The target is the mannosyl-glycoprotein endo-beta-N-acetylglucosamidase-like domain-containing protein.

Target sequence: MKNIYFPDEDVTSNDLLFVCYMIERVSRRLKQPNIYTAEALGTDALRHELSVANVQHCENPLDVEDRWIERYHLVPGTYDVSDVDPELCEHFPSAIDIAKVYRRLMLNTTYDGEDYDQAILRVYRSPICRAIDNYNGSAFYEPPIVVARAYYEEGFH

Starting minibinder: MEEREFTEKELLIEELYYELRKYFPTPREVAEYWRENSGLSIADAFANPTLSNEELKELIEKLKK

In silico complex, binder last:
Amino acid sequence: MKNIYFPDEDVTSNDLLFVCYMIERVSRRLKQPNIYTAEALGTDALRHELSVANVQHCENPLDVEDRWIERYHLVPGTYDVSDVDPELCEHFPSAIDIAKVYRRLMLNTTYDGEDYDQAILRVYRSPICRAIDNYNGSAFYEPPIVVARAYYEEGFH
Amino acid sequence: MEEREFTEKELLIEELYYELRKYFPTPREVAEYWRENSGLSIADAFANPTLSNEELKELIEKLKK
């Protein structure tokens, strides 16, 4: 995907990671699934955030969160990934670690002509997100090929 | 959406993973075993394996014994 402000430059996989990271952070803060946040932004805003990610990752992420919530009119929900059983979830995964899982899945399941904004919406719409977001389970530890198969099959085994 | 064809390396990693699951019953335990051998974070444990296809095949065969 080309940068919308510098058309001679590509949006990179690091830019994609930053947007996945901010989606995860905002979604966790608001208790919303990632698809809520991604759809509330929409295609044009996702392209914007992907195109400025290289500048924004130098900012305090709390400031980026505040700006997204205000600009995109995001509201709280009841989808709380922190509601875990400490006997099953010994190590709570960081937002960046989960963003890496989702970015790898987006890249591993992409198709010809798919831009990153399309990949974000496609993956966050998948029913496997419930399994990945359940930190009492082990889905976010699975190898990237296993997560990709689960995406295509709409479930883990 | 139609499943893409996976590479030989991807398929070897998958086979290795399921062989390791015989010894380490949870995905987390396999990931931690692999991280100790790779130095990567838990989330990256299987994303960037350092072994060649030939080394993966050799390890798989040893685990099947």

All structures and binding effects here are computed, not measured.

## Mutant 1

Predicted consequence of V30A+I42L+A43Q: stronger binding than the starting design. On binder helix 3, L42 still packs against target Y141, and Q43 keeps contact with target D97 but loses the backbone hydrogen bond to target R104. Position 30 has no steady contact before or after. Binder A47 gains packing on target P144, which may help, though no single mutation can be credited. All three carry forward as the current lead.

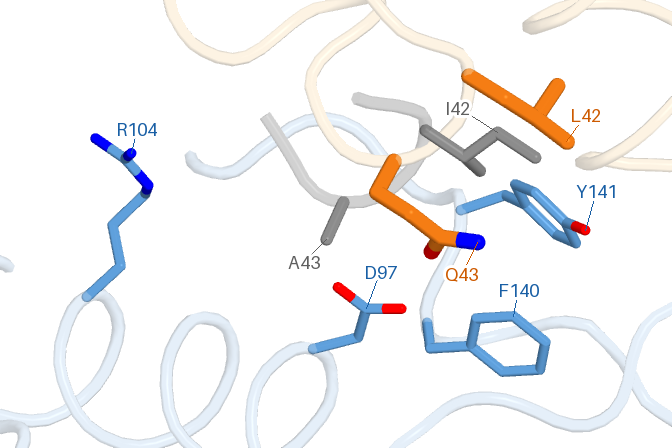
A43Q and I42L near target D97, R104, F140 and Y141, with old side chains gray, new ones orange and target residues blue. Only one of the repeated predictions is pictured each time, with dashes for its possible hydrogen bonds; the description keeps to bonds found in a majority of the models.

## Mutant 2

The mutant assessed here is P27R+F46L+T50L, and its predicted binding is far weaker than the current lead's. On binder helix 2, R27 trades packing on target S138 for a salt bridge to E142 and a hydrogen bond to the H157 backbone. L46 loses the phenylalanine's contact with target P143, while loop position 50 stays unengaged. Binder R28 also loses its polar links to target E90 and H91, and the losses apparently outweigh the gains.

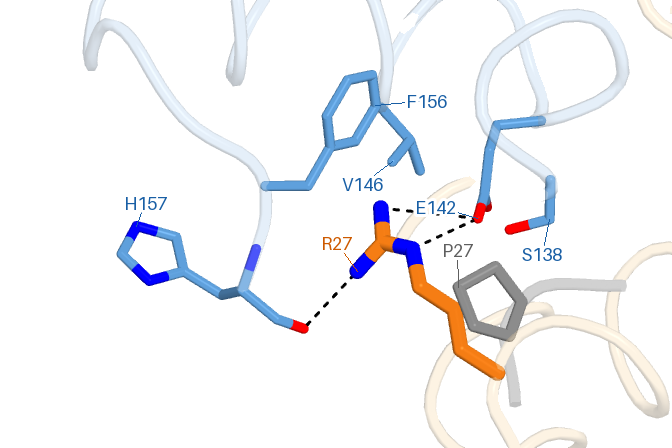
P27R near target S138, E142 and H157, with the old binder laid onto the new pose.

## Mutant 3

Due to E14Y+Y17D+A47F, the modelled interaction is severely undermined. No reliable pose emerges, so only the old contacts offer clues. On binder helix 1, E14 forms a salt bridge with target R149, and Y17 hydrogen-bonds to target E142 while covering P143 and V146. Tyrosine at 14 lacks the charge, and aspartate at 17 may repel E142. Phenylalanine at 47 could crowd target R104 and P144.

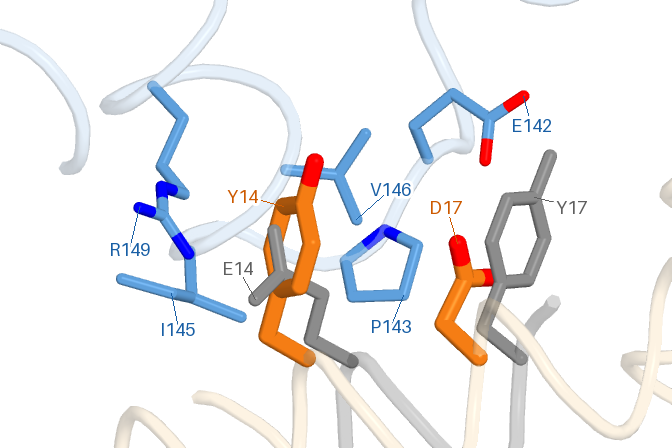
Y17D and E14Y beside target E142, P143, I145, V146 and R149.

## Mutant 4

Today's entry is E2R+R4E+E14H+Q43M. Predicted call: greatly reduces binding. The binder cannot be placed with confidence. Two charges reverse in its opening loop, where R4 hydrogen-bonds to the target N108 backbone, and methionine replaces the glutamine against target D97. Histidine at 14 probably forfeits the salt bridge to target R149.

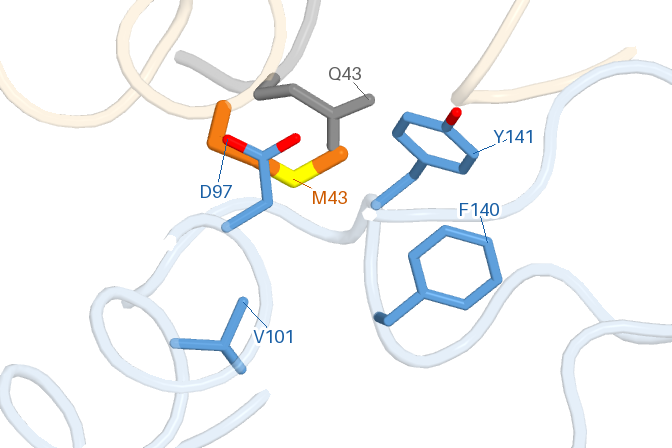
Q43M among target D97, V101, F140 and Y141.

## Mutant 5

F6V+F46L+A47L: computed binding deteriorates sharply versus the current lead, and the pose is uncertain. In the lead, loop residue F6 lies across target I145, A148, R149 and Y152, while F46 meets target P143. Smaller aliphatic side chains probably cover these surfaces less well than rings do. Leucine at 47 adds bulk beside target R104 and P144.

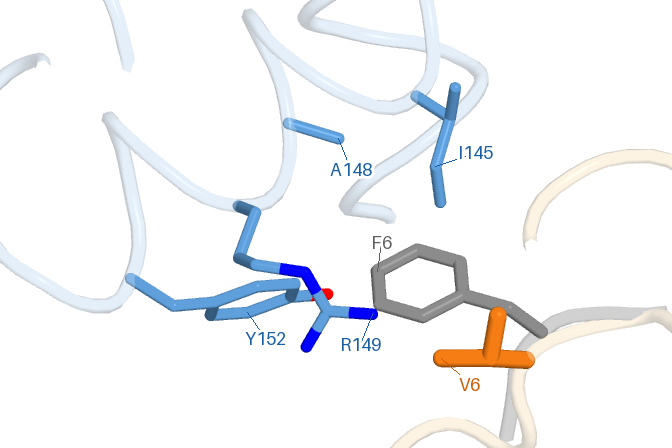
F6V overlaid on the earlier pose, with target I145, A148, R149 and Y152.

## Mutant 6

Expected consequence of E2F+E10F+Q43N: much weaker binding. No dependable complex is obtained. In the current lead, E2 grazes target Y152, E10 rests on target I145 and Q43 meets target D97. Rings might seem suited to the first two neighbors, but they may fit poorly, or asparagine may be too short. The contacts do not settle it.

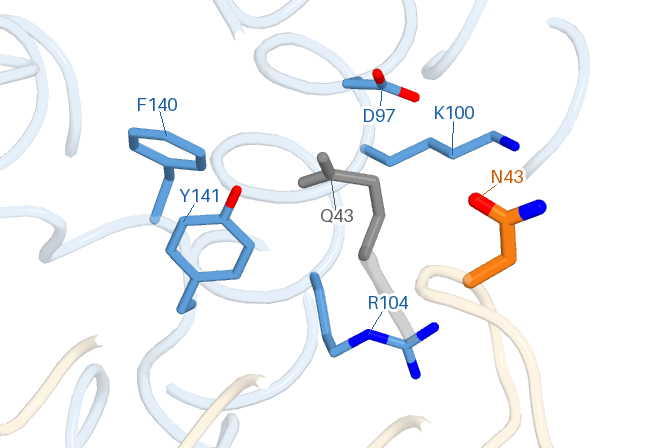
Q43N overlaid on the earlier pose, near target D97, K100, R104 and Y141.

## Mutant 7

Under assessment is E3D+E10I+N48W, whose predicted binding falls far below the current lead's. Its placement is unresolved. Shortening binder E3 could strain the salt bridge to target R149, and beta-branched isoleucine may suit helix 1 poorly beside target I145. Tryptophan adds bulk at a loop position with no steady contact in the lead.

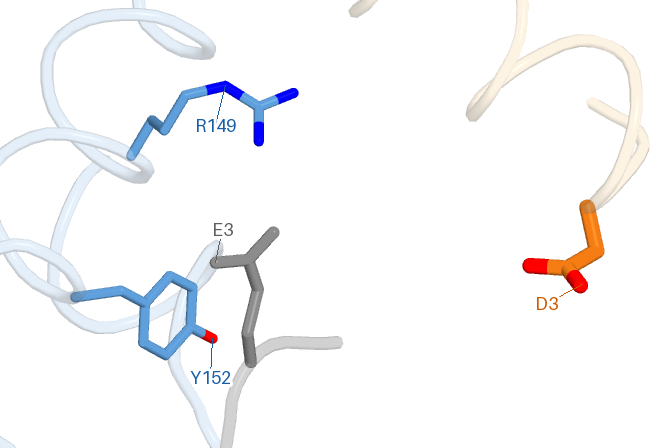
E3D overlaid on the earlier pose, beside target R149 and Y152.

## Mutant 8

With E3R+L11K+E14R, the computed interaction is badly undermined. Binder positions 3 and 14 both lose their salt bridges to target R149, and R14 now puts a like charge beside it. K11 loses the leucine's faint touch on that arginine, and binder F6 comes away from target A148, R149 and Y152. Charge repulsion is a plausible cause.

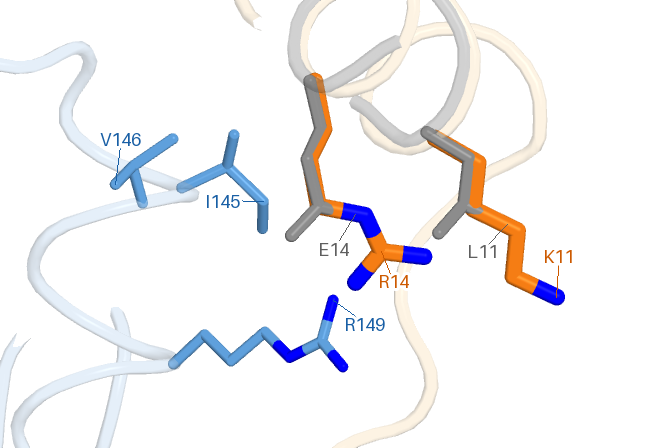
E14R and L11K facing target I145, V146 and R149.

## Mutant 9

Today's mutant is I13M+Y17R+Q43F. Predicted call: strongly reduces binding. There is no trustworthy pose to inspect. Arginine at 17 could in principle pair with target E142, but it lacks the ring that covers P143 and V146. The mutations at 13, which skims target P143, and at 43, beside the target's acidic D97, may also contribute.

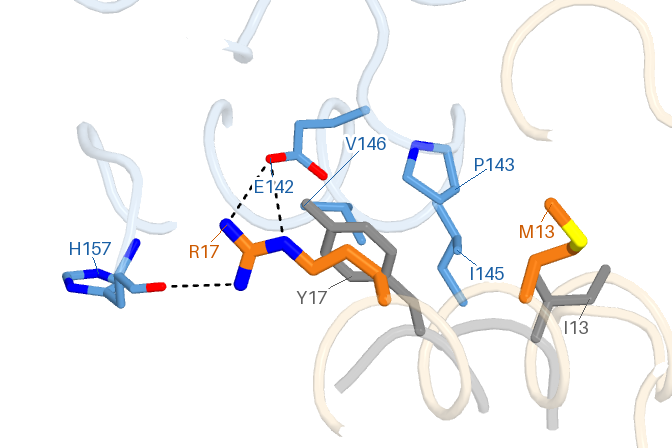
Y17R and I13M near target E142, P143, I145 and V146.

## Mutant 10

E10D+Q43D+F46M: modelled binding deteriorates steeply versus the current lead. D10 retains packing on target I145, but D43 leaves target D97, plausibly because the two acids repel. M46 only brushes target P144, whereas phenylalanine sits against P143. The salt bridge from binder E3 to target R149 also disappears.

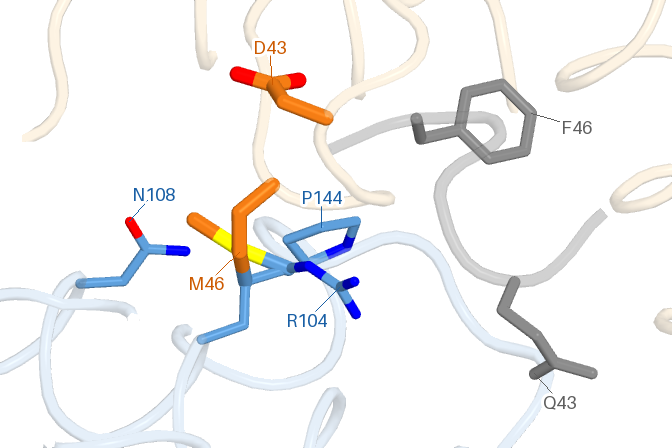
Q43D and F46M near target R104, N108 and P144, with the old binder laid onto the new pose.

## Mutant 11

Predicted consequence of R4Q+E14D+R28I: greatly weakened binding, with no settled pose. In the current lead, R28 on helix 2 pairs with target E90, hydrogen-bonds to H91 and lies against Y141. Isoleucine can supply neither polar link. D14 keeps its charge but may fall short of target R149, and Q4 may lose the bond to target N108.

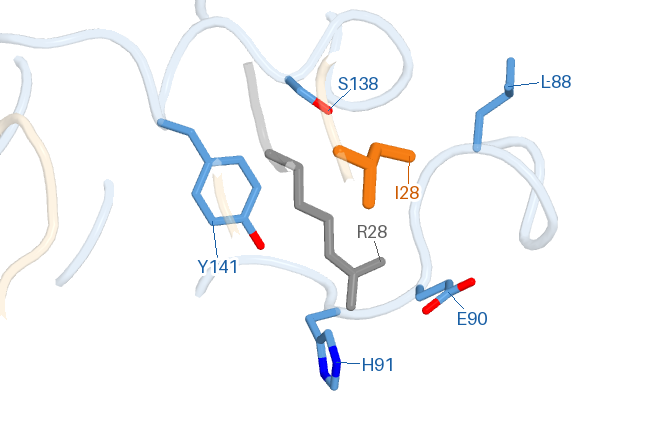
R28I overlaid on the earlier pose, near target E90, H91 and Y141.

## Mutant 12

The mutant examined here is E2L+F6D+P27K, and its expected binding is far weaker than the current lead's. Its geometry is unreliable. Aspartate at 6 would replace a ring with a charge against target I145 and A148, a likely penalty. The effects of lysine near target S138 and E142, and of leucine near target Y152, cannot be separated from it.

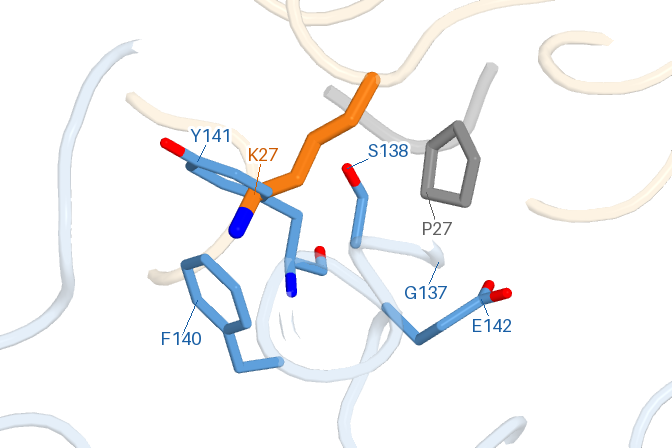
P27K overlaid on the earlier pose, near target S138, Y141 and E142.

## Mutant 13

Due to E2S+L40T+S52T, the predicted interaction is reinforced. All three positions lie in binder loops. S2 grazes target Y152 just as glutamate does, and positions 40 and 52 have no steady target contact before or after. Binder A47 even loses its packing on target P144, so the contacts do not explain the gain. These mutations join the current lead.

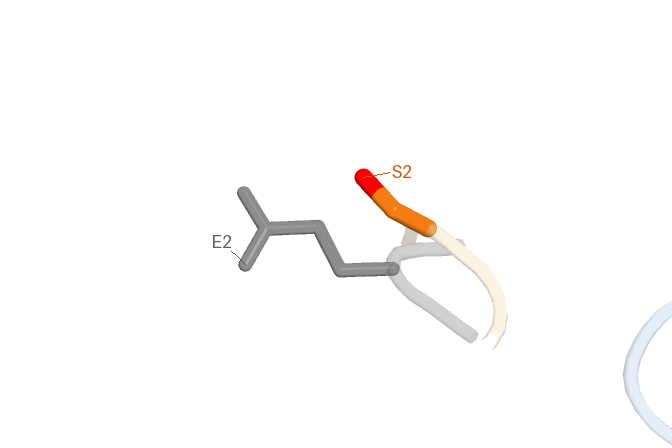
E2S, with no target residue close enough to draw.

## Mutant 14

Today brings L11I+E14L+A31Y+L42K. Predicted call: sharply reduces binding. L14 packs against target I145, V146 and R149 but cannot form a salt bridge, and binder E3 loses its own bridge to R149. Y31 meets target P143 instead of Y141, while I11 and K42 make no steady contact. A new salt bridge from binder R21 to target E142 apparently fails to compensate.

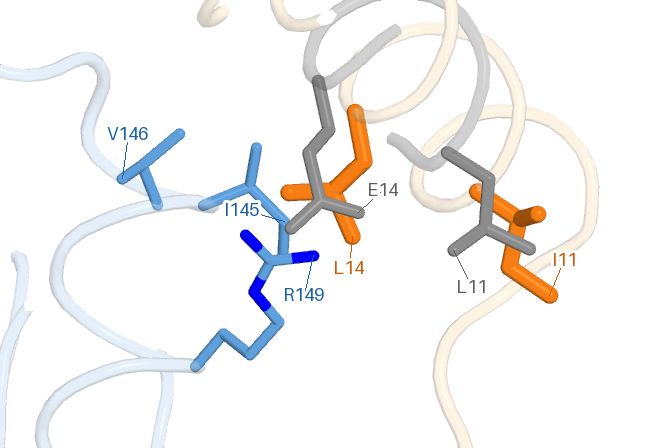
E14L and L11I beside target I145, V146 and R149.

## Mutant 15

M1N+R4S+A31L+N37E: computed binding improves over the current lead, and the pose shifts. S4 leaves target Y152, nestles against N108 and hydrogen-bonds to the backbone of T110 as well as N108. On helix 2, the larger L31 extends alanine's contact with target Y141 to E142. N1 only skims target Y111, where methionine packs, and position 37 stays unengaged.

Binder I13 now packs against target P143 and binder R21 bonds to the target H157 backbone, although binder E3 loses its salt bridge. The added backbone bonds and packing may explain the gain, but no mutation is isolated. All four carry forward.

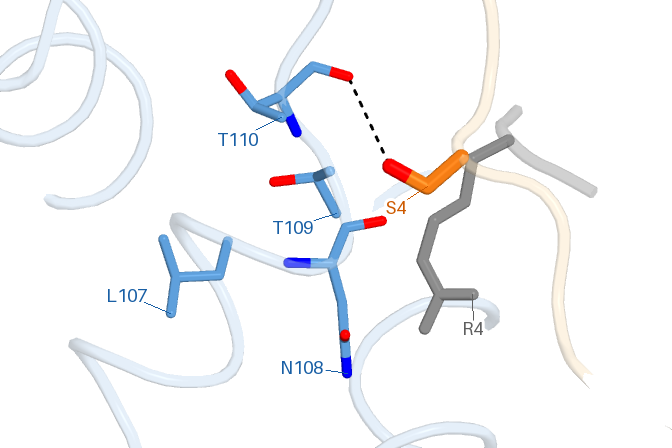
R4S near target L107, N108, T109 and T110, with the old binder laid onto the new pose.

## Mutant 16

Modelled consequence of Y18L+P27V+E32A+F46V: much weaker binding, without a credible pose. In the current lead, Y18 covers target V146, and F46 now rests on target R104 and P144. Losing both rings may outweigh any relief from removing the E32 charge near target E90. Replacing proline 27 could also alter the start of helix 2.

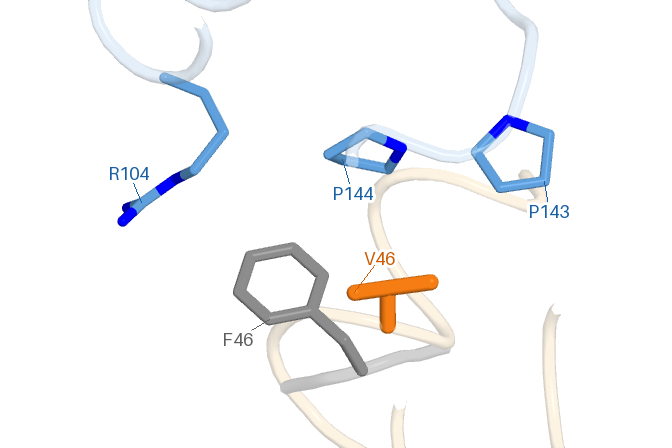
F46V overlaid on the earlier pose, with target R104, P143 and P144.

## Mutant 17

Assessed here is N1Y+E14Y+Y17F, whose predicted binding is far weaker than the current lead's. Its contacts cannot be read reliably. F17 keeps the ring but lacks the hydroxyl for bonding to target E142, and Y14 again removes the charge facing target R149. Either loss could matter, while position 1 has only a marginal contact with target Y111 to lose.

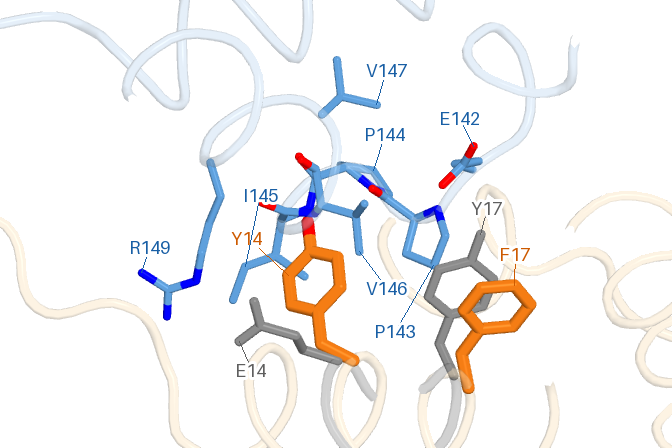
E14Y and Y17F overlaid on the earlier pose, near target E142, P143, V146 and R149.

## Mutant 18

Owing to F6L+L11F+L31W, the expected interaction is heavily undermined, and no convincing arrangement emerges. Leucine at 6 may underfill the site on target N108, I145 and A148. Tryptophan at 31 may be too large beside target Y141 and E142, and phenylalanine at 11 could crowd target I145 and R149.

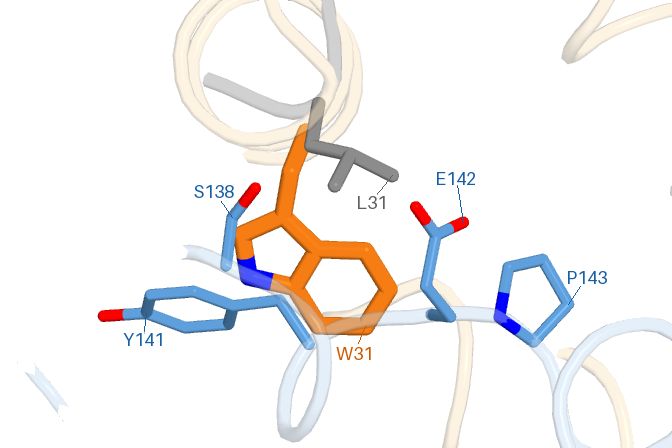
L31W beside target S138, Y141, E142 and P143.

## Final design

Mutant 15 is the overall best, with far stronger predicted binding than the start. It combines V30A+I42L+A43Q, E2S+L40T+S52T and M1N+R4S+A31L+N37E.

Final sequence: NSESEFTEKELLIEELYYELRKYFPTPREALEYWREESGTSLQDAFANPTLTNEELKELIEKLKK

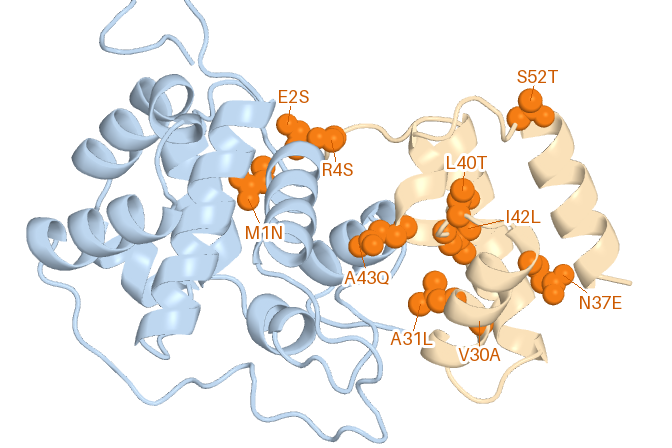
The final complex, with the target pale blue, the binder pale orange and side chains that differ from the start as orange spheres.

## What the target wants

The predictions favor covering the target from Y141 to R149, though grouped mutations make each positional preference an inference. On binder helix 1, they favor glutamate at 14 to pair with target R149, and tyrosine at 17 to bond with target E142 while covering P143 and V146. Aromatic rings suit binder position 6 against target I145 and A148, position 18 against target V146, and position 46 against target R104 and P144.

Around this core, the favored binder places a small polar S4 against the target backbone at N108 and T110. Its R28, L31 and Q43 surround target Y141, with Q43 also bonding to the target F140 backbone.

The predictions argue against positive charge near target R149, replacing binder E14 or Y17 even conservatively, and removing the rings at binder positions 6 and 46. Large aromatics at 31 and an acid at 43 also appear only in mutants predicted to bind far more weakly.